Fitting a nanobody to the strands of a bacterial carboxypeptidase regulatory-like domain

A site built mostly from β-strands asks a binder to handle two kinds of chemistry at once. Backbone amides and carbonyls need hydrogen-bond partners at the right angles, while the side chains, here valines and isoleucines mixed with arginines and glutamates, range from greasy to charged. The target is a bacterial carboxypeptidase regulatory-like domain-containing protein, and the binder is a nanobody. None of these binders has been made or tested, so every structure and effect on binding is a prediction.

Target sequence: MRKLLTAALLALTTPLMAAEATGSIAGAADAGAQIVVTNIGSGEIIGIMVRDDGTYRAEGLKPGRDRIVETGPHHAPREVGVNAGKESQVDLAARK

Starting nanobody: QVQLQESGGGLVQAGGSLRLSCAASGNISSNSPMGWYRQAPGKEREFVASILWNGDTLYADSVKGRFTISRDNAKNTVYLQMNSLKPEDTAVYYCAVKRLGRALYSRANIYWGQGTQVTVSS

The two are predicted to dock like this:
């Protein structure tokens, strides 16, 4: 009887544990929206869901320039510098 | 799963233009970011341009002002108009489609095309 391998594995995205090599972006945004962060140098994209209290935090980001935008109509993207060990504050809620 | 079909590469003289196309099919949504990367022989693959579903674009500094990315959401197709081509633009150009999950924090899965050669002669 042939054994089926269970190459189980997890596509575990390891939370980024190397704090010294990464930075973060945080701020206010529309609750329930998704924030899209794109590293300009590599083109890597992550998605962050905005919490019910209207806050978001994108952590574990490689140092560099990022483009960040809230999904949905009428949201302009922002460019943000990410530095290792630092958190940038960027508010993305809809324009006043 | 996602399937990508690239076209439009070729040989062109410096100063010339090419337009690349990439049709994406399979399990993608209209919210999938799309883009282009390139790799010259002996070099690492580098980002060229990306476009979000809402039309927001991003360009590498080396191509800004010369290349224009666009997309047709109804066809899940992304285009790269390359003008004022230079020998330094010679590379295999790869289409990329990215798919985001709905977790609180998710990295996009990236799907690559097979690449199309662009050669710019002096």
């Amino acid at each position: 009887m042939r054994k089926l391998l269970t190459a189980a594995l997890l596509a575990l995205t390891t939370p980024l544990m190397a704090a010294e090599a990464t930075g973060s972006i945080a701020g206010a945004a529309d609750a329930g929206a998704q924030i899209v962060v794109t590293n300009i140098g590599s083109g890597e994209i992550i998605g962050i869901m905005v919490r019910d209290d209207g806050t978001y935090r994108a952590e574990g980001l490689k140092p560099g320039r990022d483009r960040i935008v809230e999904t949905g109509p009428h949201h302009a993207p922002r460019e943000v510098g990410v530095n290792a060990g630092k958190e940038s504050q960027v508010d993305l809620a809809a324009r006043k | 799963q996602v399937q990508l079909q690239e076209s439009g590469g070729g040989l062109v003289q410096a100063g010339g233009s090419l337009r690349l196309s990439c049709a994406a099919s399979g399990n993608i949504s209209s919210n999938s970011p799309m883009g282009w990367y390139r790799q010259a022989p002996g070099k690492e693959r580098e980002f060229v341009a990306s476009i979000l579903w809402n039309g927001d674009t991003l360009y590498a500094d080396s191509v800004k002002g010369r290349f224009t990315i666009s997309r047709d959401n109804a066809k899940n197709t992304v285009y790269l108009q390359m003008n004022s081509l230079k020998p330094e633009d010679t590379a295999v150009y790869y289409c990329a489609v990215k798919r985001l999950g709905r977790a609180l924090y998710s990295r996009a899965n990236i799907y690559w095309g097979q690449g199309t050669q662009v050669t710019v002669s002096s």

Numbering runs sequentially along each chain and follows no antibody scheme. At the start, the binder's CDR3 lies along the target's strand from I45 to M49, its CDR2 covers the target's V36, T38, I40, R67 and T71, and its framework meets the target's S42 and G43. All mutations are in the binder, and each candidate is built from and compared with the current lead.

Predicted binding with W53→V, in CDR2, improves. The tryptophan rests against the target's V36 and T71, whereas the small valine finds no lasting partner. Next door, the binder's N54 gains hydrogen bonds to the target backbone at E70 and G72, while its Y37 and R107 lose theirs. Removing the ring may let the loop settle differently, though these exchanges do not clearly explain the gain. V53 is carried forward.

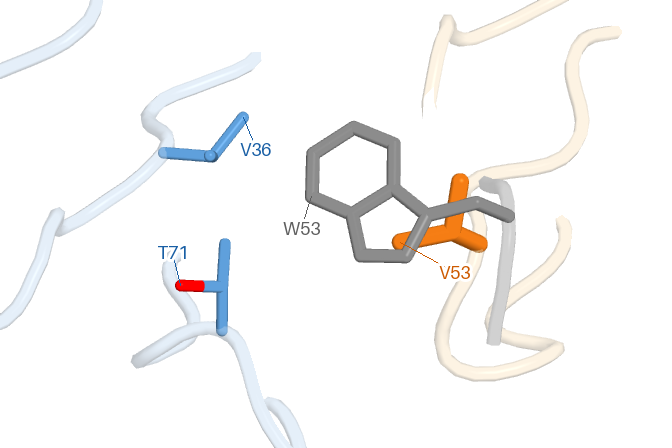
W53→V beside the target's V36 and T71, with the old side chain gray, the new one orange and target residues blue. The close-ups each come from a single predicted structure, whose polar contacts are dashed; the text goes by what most predictions agree on, which may be fewer bonds.

Given L58→V in CDR2 and L104→Y in CDR3, modelled binding rises. Valine keeps the leucine's contacts with the target's T38 and I40 and also meets R67. Tyrosine preserves the main-chain pairing and contact with the target's M49, spreads onto I48 and R51, and hydrogen-bonds to the backbone of R57. The binder's N54 loses its new bonds. This candidate cannot apportion the credit, and both mutations enter the current lead.

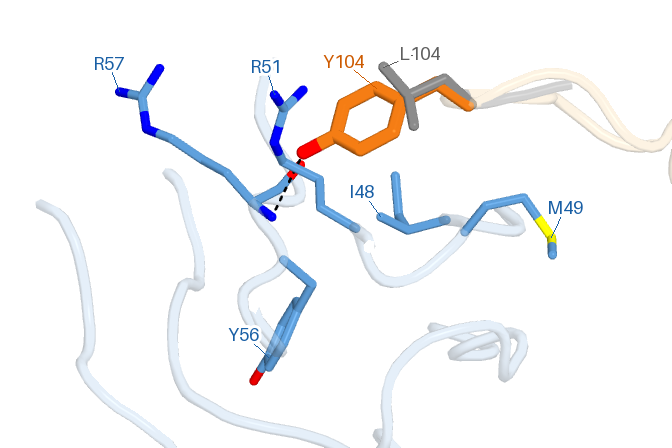
L104→Y with the target's I48, M49, R51, Y56 and R57.

In this model, V58→T appears to leave the nanobody better at binding. Threonine has nearly the shape of valine and touches the same target residues, T38, I40 and R67. Swapping a methyl for a hydroxyl plausibly suits this partly polar patch, but no new hydrogen bond appears, so the contacts leave the gain unexplained. T58 is kept.

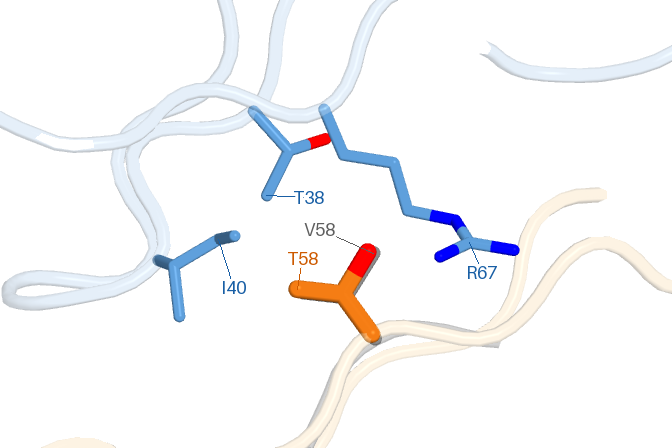
V58→T among the target's T38, I40 and R67.

L100→F, in CDR3, is likely neutral for binding. Leucine lies against the target's Q34, I45 and G47, and the larger ring extends to V36 and I46 as well. The binder's R107 picks up the target's I46, but its G101 loses a backbone hydrogen bond to the target's Q34. The extra packing and lost bond may offset each other. Leucine stays.

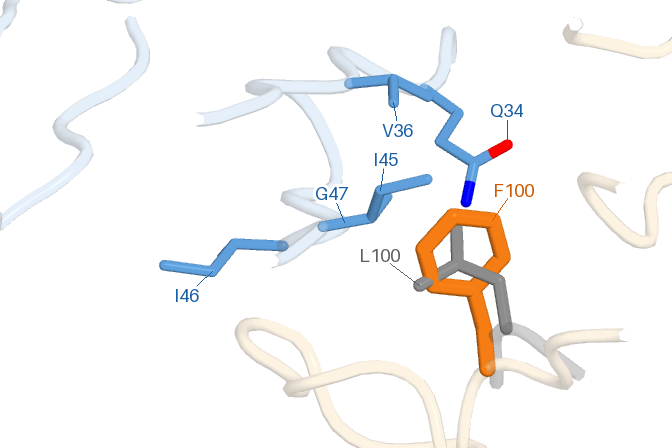
L100→F against the target's Q34, V36, I45, I46 and G47.

With L100→E, predicted binding worsens sharply. The complex no longer has a reliable arrangement, so there are no new contacts to read. A carboxylate in the leucine's place would have to shed water against the target's I45 and G47, a largely nonpolar surface offering no countercharge. That would explain why phenylalanine is tolerated and glutamate is not. The mutation is discarded.

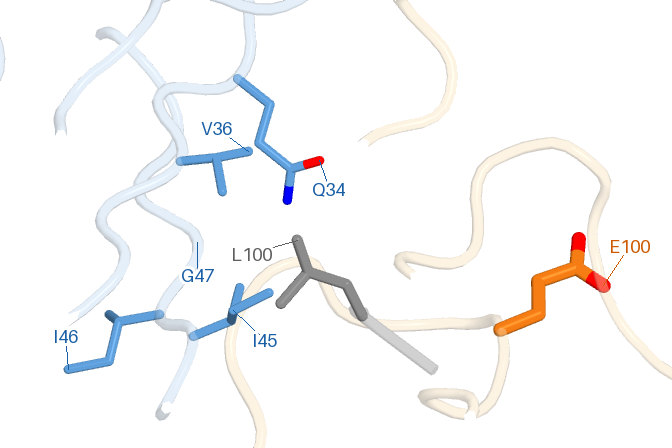
L100→E laid onto the earlier pose, with the target's Q34, V36, I45, I46 and G47.

Given L52→M in CDR2 and L100→P, computed binding drops steeply. In the current lead, L52 touches the target's V36 and L100 covers Q34, I45 and G47, but this candidate cannot be placed with confidence. Proline shortens the side chain's reach and constrains the backbone, which could distort CDR3. Methionine may also contribute, and neither is kept.

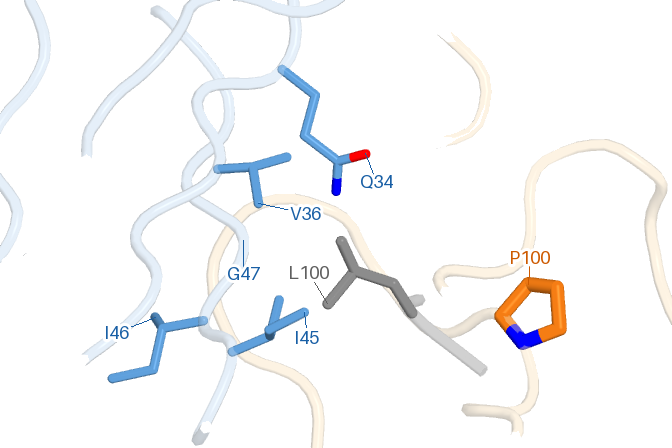
L100→P laid onto the earlier pose, near the target's Q34, V36, I45, I46 and G47.

In the model, T58→S leaves the nanobody worse at binding. Threonine sits against the target's T38, I40 and R67, while serine loses I40 and only grazes the others. Since the hydroxyl remains and just a methyl has gone, I infer that this position needs some carbon bulk to fill the gap. T58 remains.

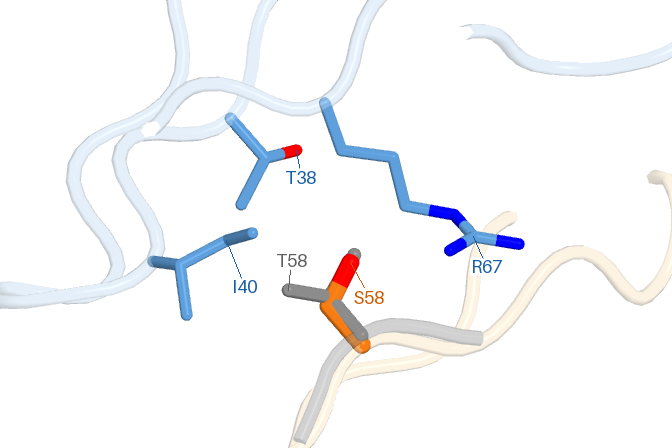
T58→S beside the target's T38, I40 and R67.

Y105→N with R107→K, both in CDR3, is likely detrimental to binding. Tyrosine lies over the target's I46 and I48 and hydrogen-bonds to the backbone of E59; asparagine retains only I48. Lysine forms a salt bridge with the target's E44, where arginine merely brushed I45, and the binder's L100 slips off I45. Losing the aromatic ring is a plausible cause, although the mutations are not separated. Both are dropped.

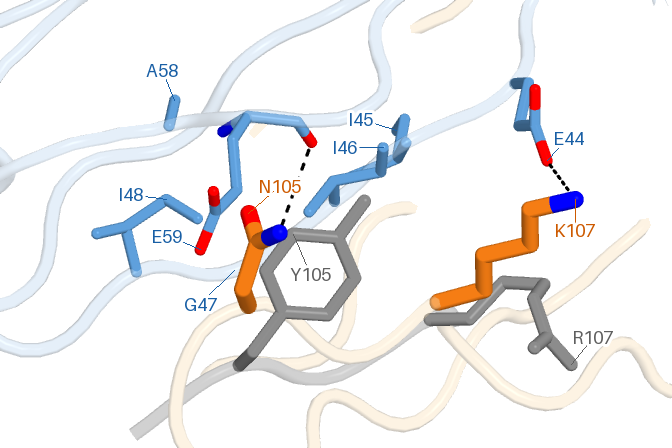
Y105→N and R107→K along the target's E44 to I48, with A58 and E59.

Predicted binding with P33→A in CDR1 and V53→W improves. Alanine keeps only a glancing contact with the target's I45, where proline packed properly. The restored tryptophan again covers the target's V36 and T71, and the binder's R107 regains I46. Removing this same tryptophan helped earlier, so its value may depend on the residues now at 33, 58 and 104, or the alanine may be responsible. Both join the current lead.

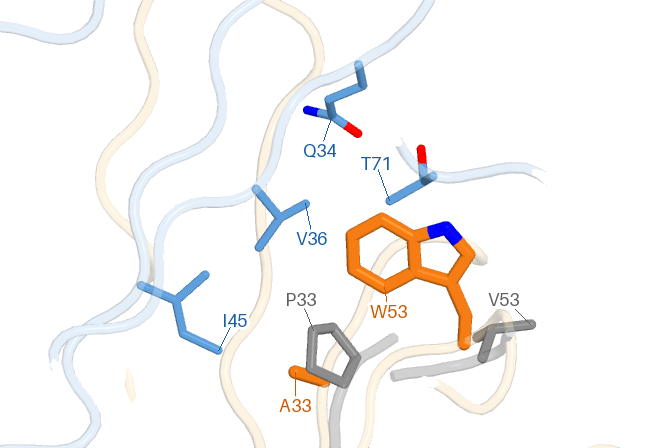
V53→W and P33→A with the target's Q34, V36, I45 and T71.

Given Y104→L, modelled binding stays level. Tyrosine now contacts the target's I48, M49 and R51 and hydrogen-bonds to R51, while leucine keeps only the packing and main-chain pairing with M49. The ring's extra contacts seem to be worth little. That hints that L58→V supplied the earlier joint gain, though the background has since changed. Y104 stays.

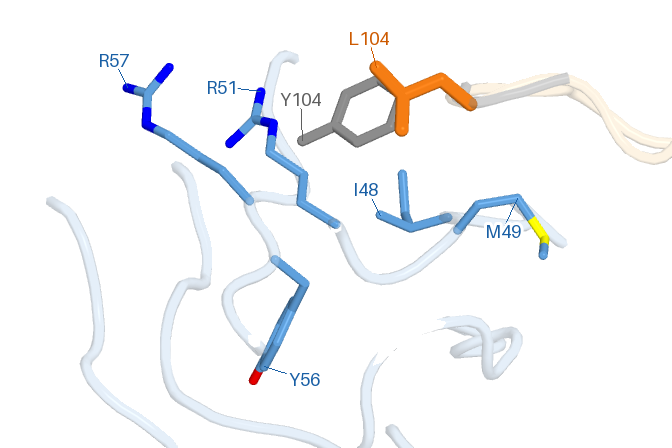
Y104→L near the target's I48, M49, R51, Y56 and R57.

In this model, L52→S with R102→K in CDR3 leaves the nanobody far worse at binding. Serine gives up the leucine's contact with the target's V36, while lysine skims M49 just as arginine did. The binder's W53 also leaves the target's V36 and T71, and its D56 loses a salt bridge to the target's R67, although its R107 gains one to E44. With the losses clustered in CDR2, I suspect that L52 supports that loop, but neither mutation is isolated. Neither is adopted.

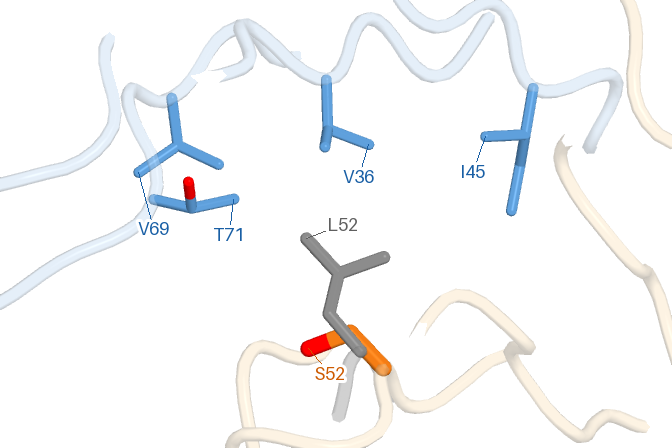
L52→S with the target's V36, I45, V69 and T71.

L52→M with Y104→D is likely very detrimental to binding. Methionine keeps the target's V36 and adds V69, but the binder's W53 loses T71 and its Y105 loses packing against E59. Aspartate abandons the tyrosine's contacts with the target's I48 and R51, leaving a hydrogen bond to the M49 backbone. Methionine may crowd CDR2, or the charge may unsettle the strand pairing. Both candidates carrying M52 fare badly, but each has another suspect mutation. The current lead stands.

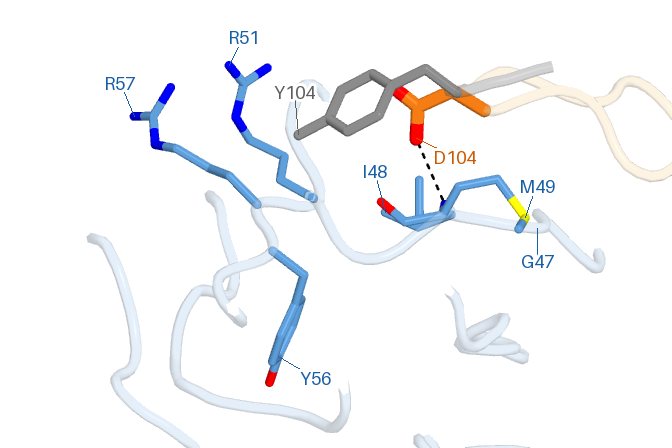
Y104→D beside the target's G47, I48, M49, R51, Y56 and R57.

With Y104→W, predicted binding holds. The indole touches the target's M49 and R51 and preserves the backbone pairing with M49, while giving up I48 and the hydrogen bond to R51. A larger ring brings no apparent benefit, so tyrosine is retained.

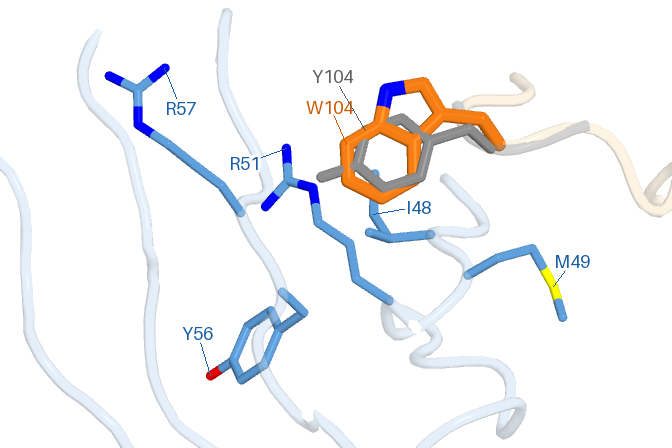
Y104→W with the target's I48, M49, R51, Y56 and R57.

Given Y104→A, computed binding stays level. Alanine sheds the tyrosine's side-chain contacts with the target's I48, M49 and R51, and only the main-chain pairing with M49 survives. This is the clearest sign that position 104 works chiefly through its backbone. The current lead is unchanged.

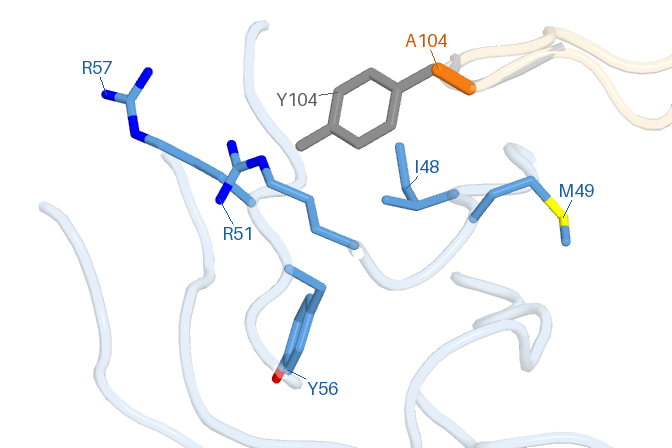
Y104→A opposite the target's I48, M49, R51, Y56 and R57.

In the model, T57→S in CDR2 with Y104→V leaves the nanobody no better or worse at binding. Serine keeps the threonine's hydrogen bond to the target's R67, which is made through the binder's backbone and needs no methyl. Valine, like alanine, retains just the pairing with the target's M49. Neither is carried forward.

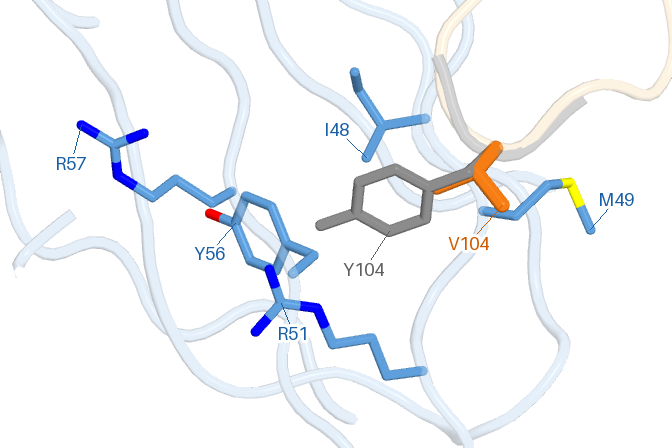
Y104→V near the target's I48, M49, R51, Y56 and R57.

K98→H in CDR3 with Y104→L is likely neutral for binding. Histidine keeps the lysine's contact with the target's I45 but loses its hydrogen bond to the G43 backbone. Leucine again holds only the target's M49, and the binder's Y105 loses packing against E59. Since Y104→L alone is neutral, the lysine's bond appears dispensable here. The current lead is retained.

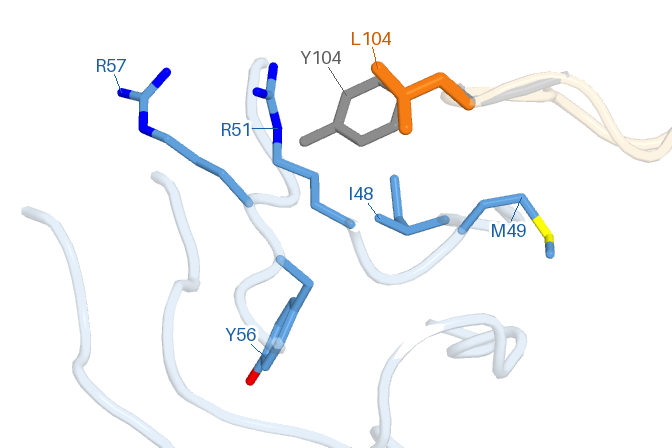
Y104→L beside the target's I48, M49, R51, Y56 and R57.

The best design overall is the candidate that introduced P33→A and restored W53. It differs from the start by P33→A, L58→T and L104→Y, has a confidently modelled interface, and is predicted to bind far better.

Final nanobody: QVQLQESGGGLVQAGGSLRLSCAASGNISSNSAMGWYRQAPGKEREFVASILWNGDTTYADSVKGRFTISRDNAKNTVYLQMNSLKPEDTAVYYCAVKRLGRAYYSRANIYWGQGTQVTVSS

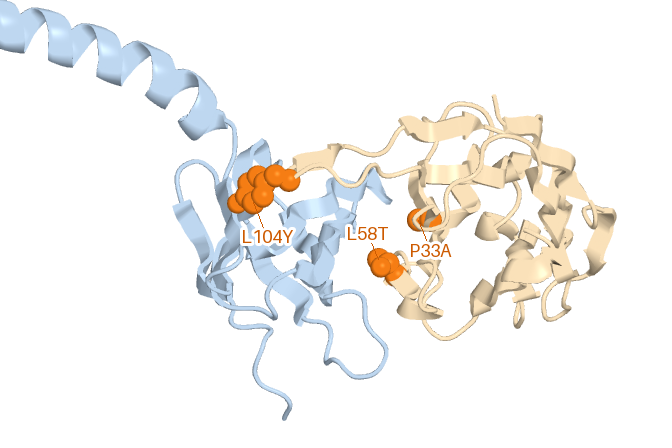
The final complex, with the target pale blue, the binder pale orange and side chains that differ from the start as orange spheres.

The predictions favor a CDR3 that pairs with the target's strand, joining the backbones of binder positions 104, 106 and 108 to the target's M49, G47 and I45. Position 104 accepts uncharged side chains from alanine to tryptophan. Position 100 wants a substantial hydrophobe, leucine or phenylalanine, over the target's I45 and G47, and tyrosine at 105 appears to suit the target's I46 and I48.

In CDR2, they favor a compact, branched residue at 58, best of all threonine, against the target's T38, I40 and R67. Leucine at 52 is the safest choice over the target's V36, and tryptophan at 53 covers V36 and T71 in the best design, where it accompanies alanine at 33.

They argue most directly against glutamate at binder position 100 and serine at 58. Proline at 100, methionine or serine at 52, aspartate at 104 and asparagine at 105 also warrant caution, though each appears only alongside another mutation. A new salt bridge to the target's E44 does not rescue either candidate that gains it, so preserving the nonpolar fit and backbone pairing looks like the better priority.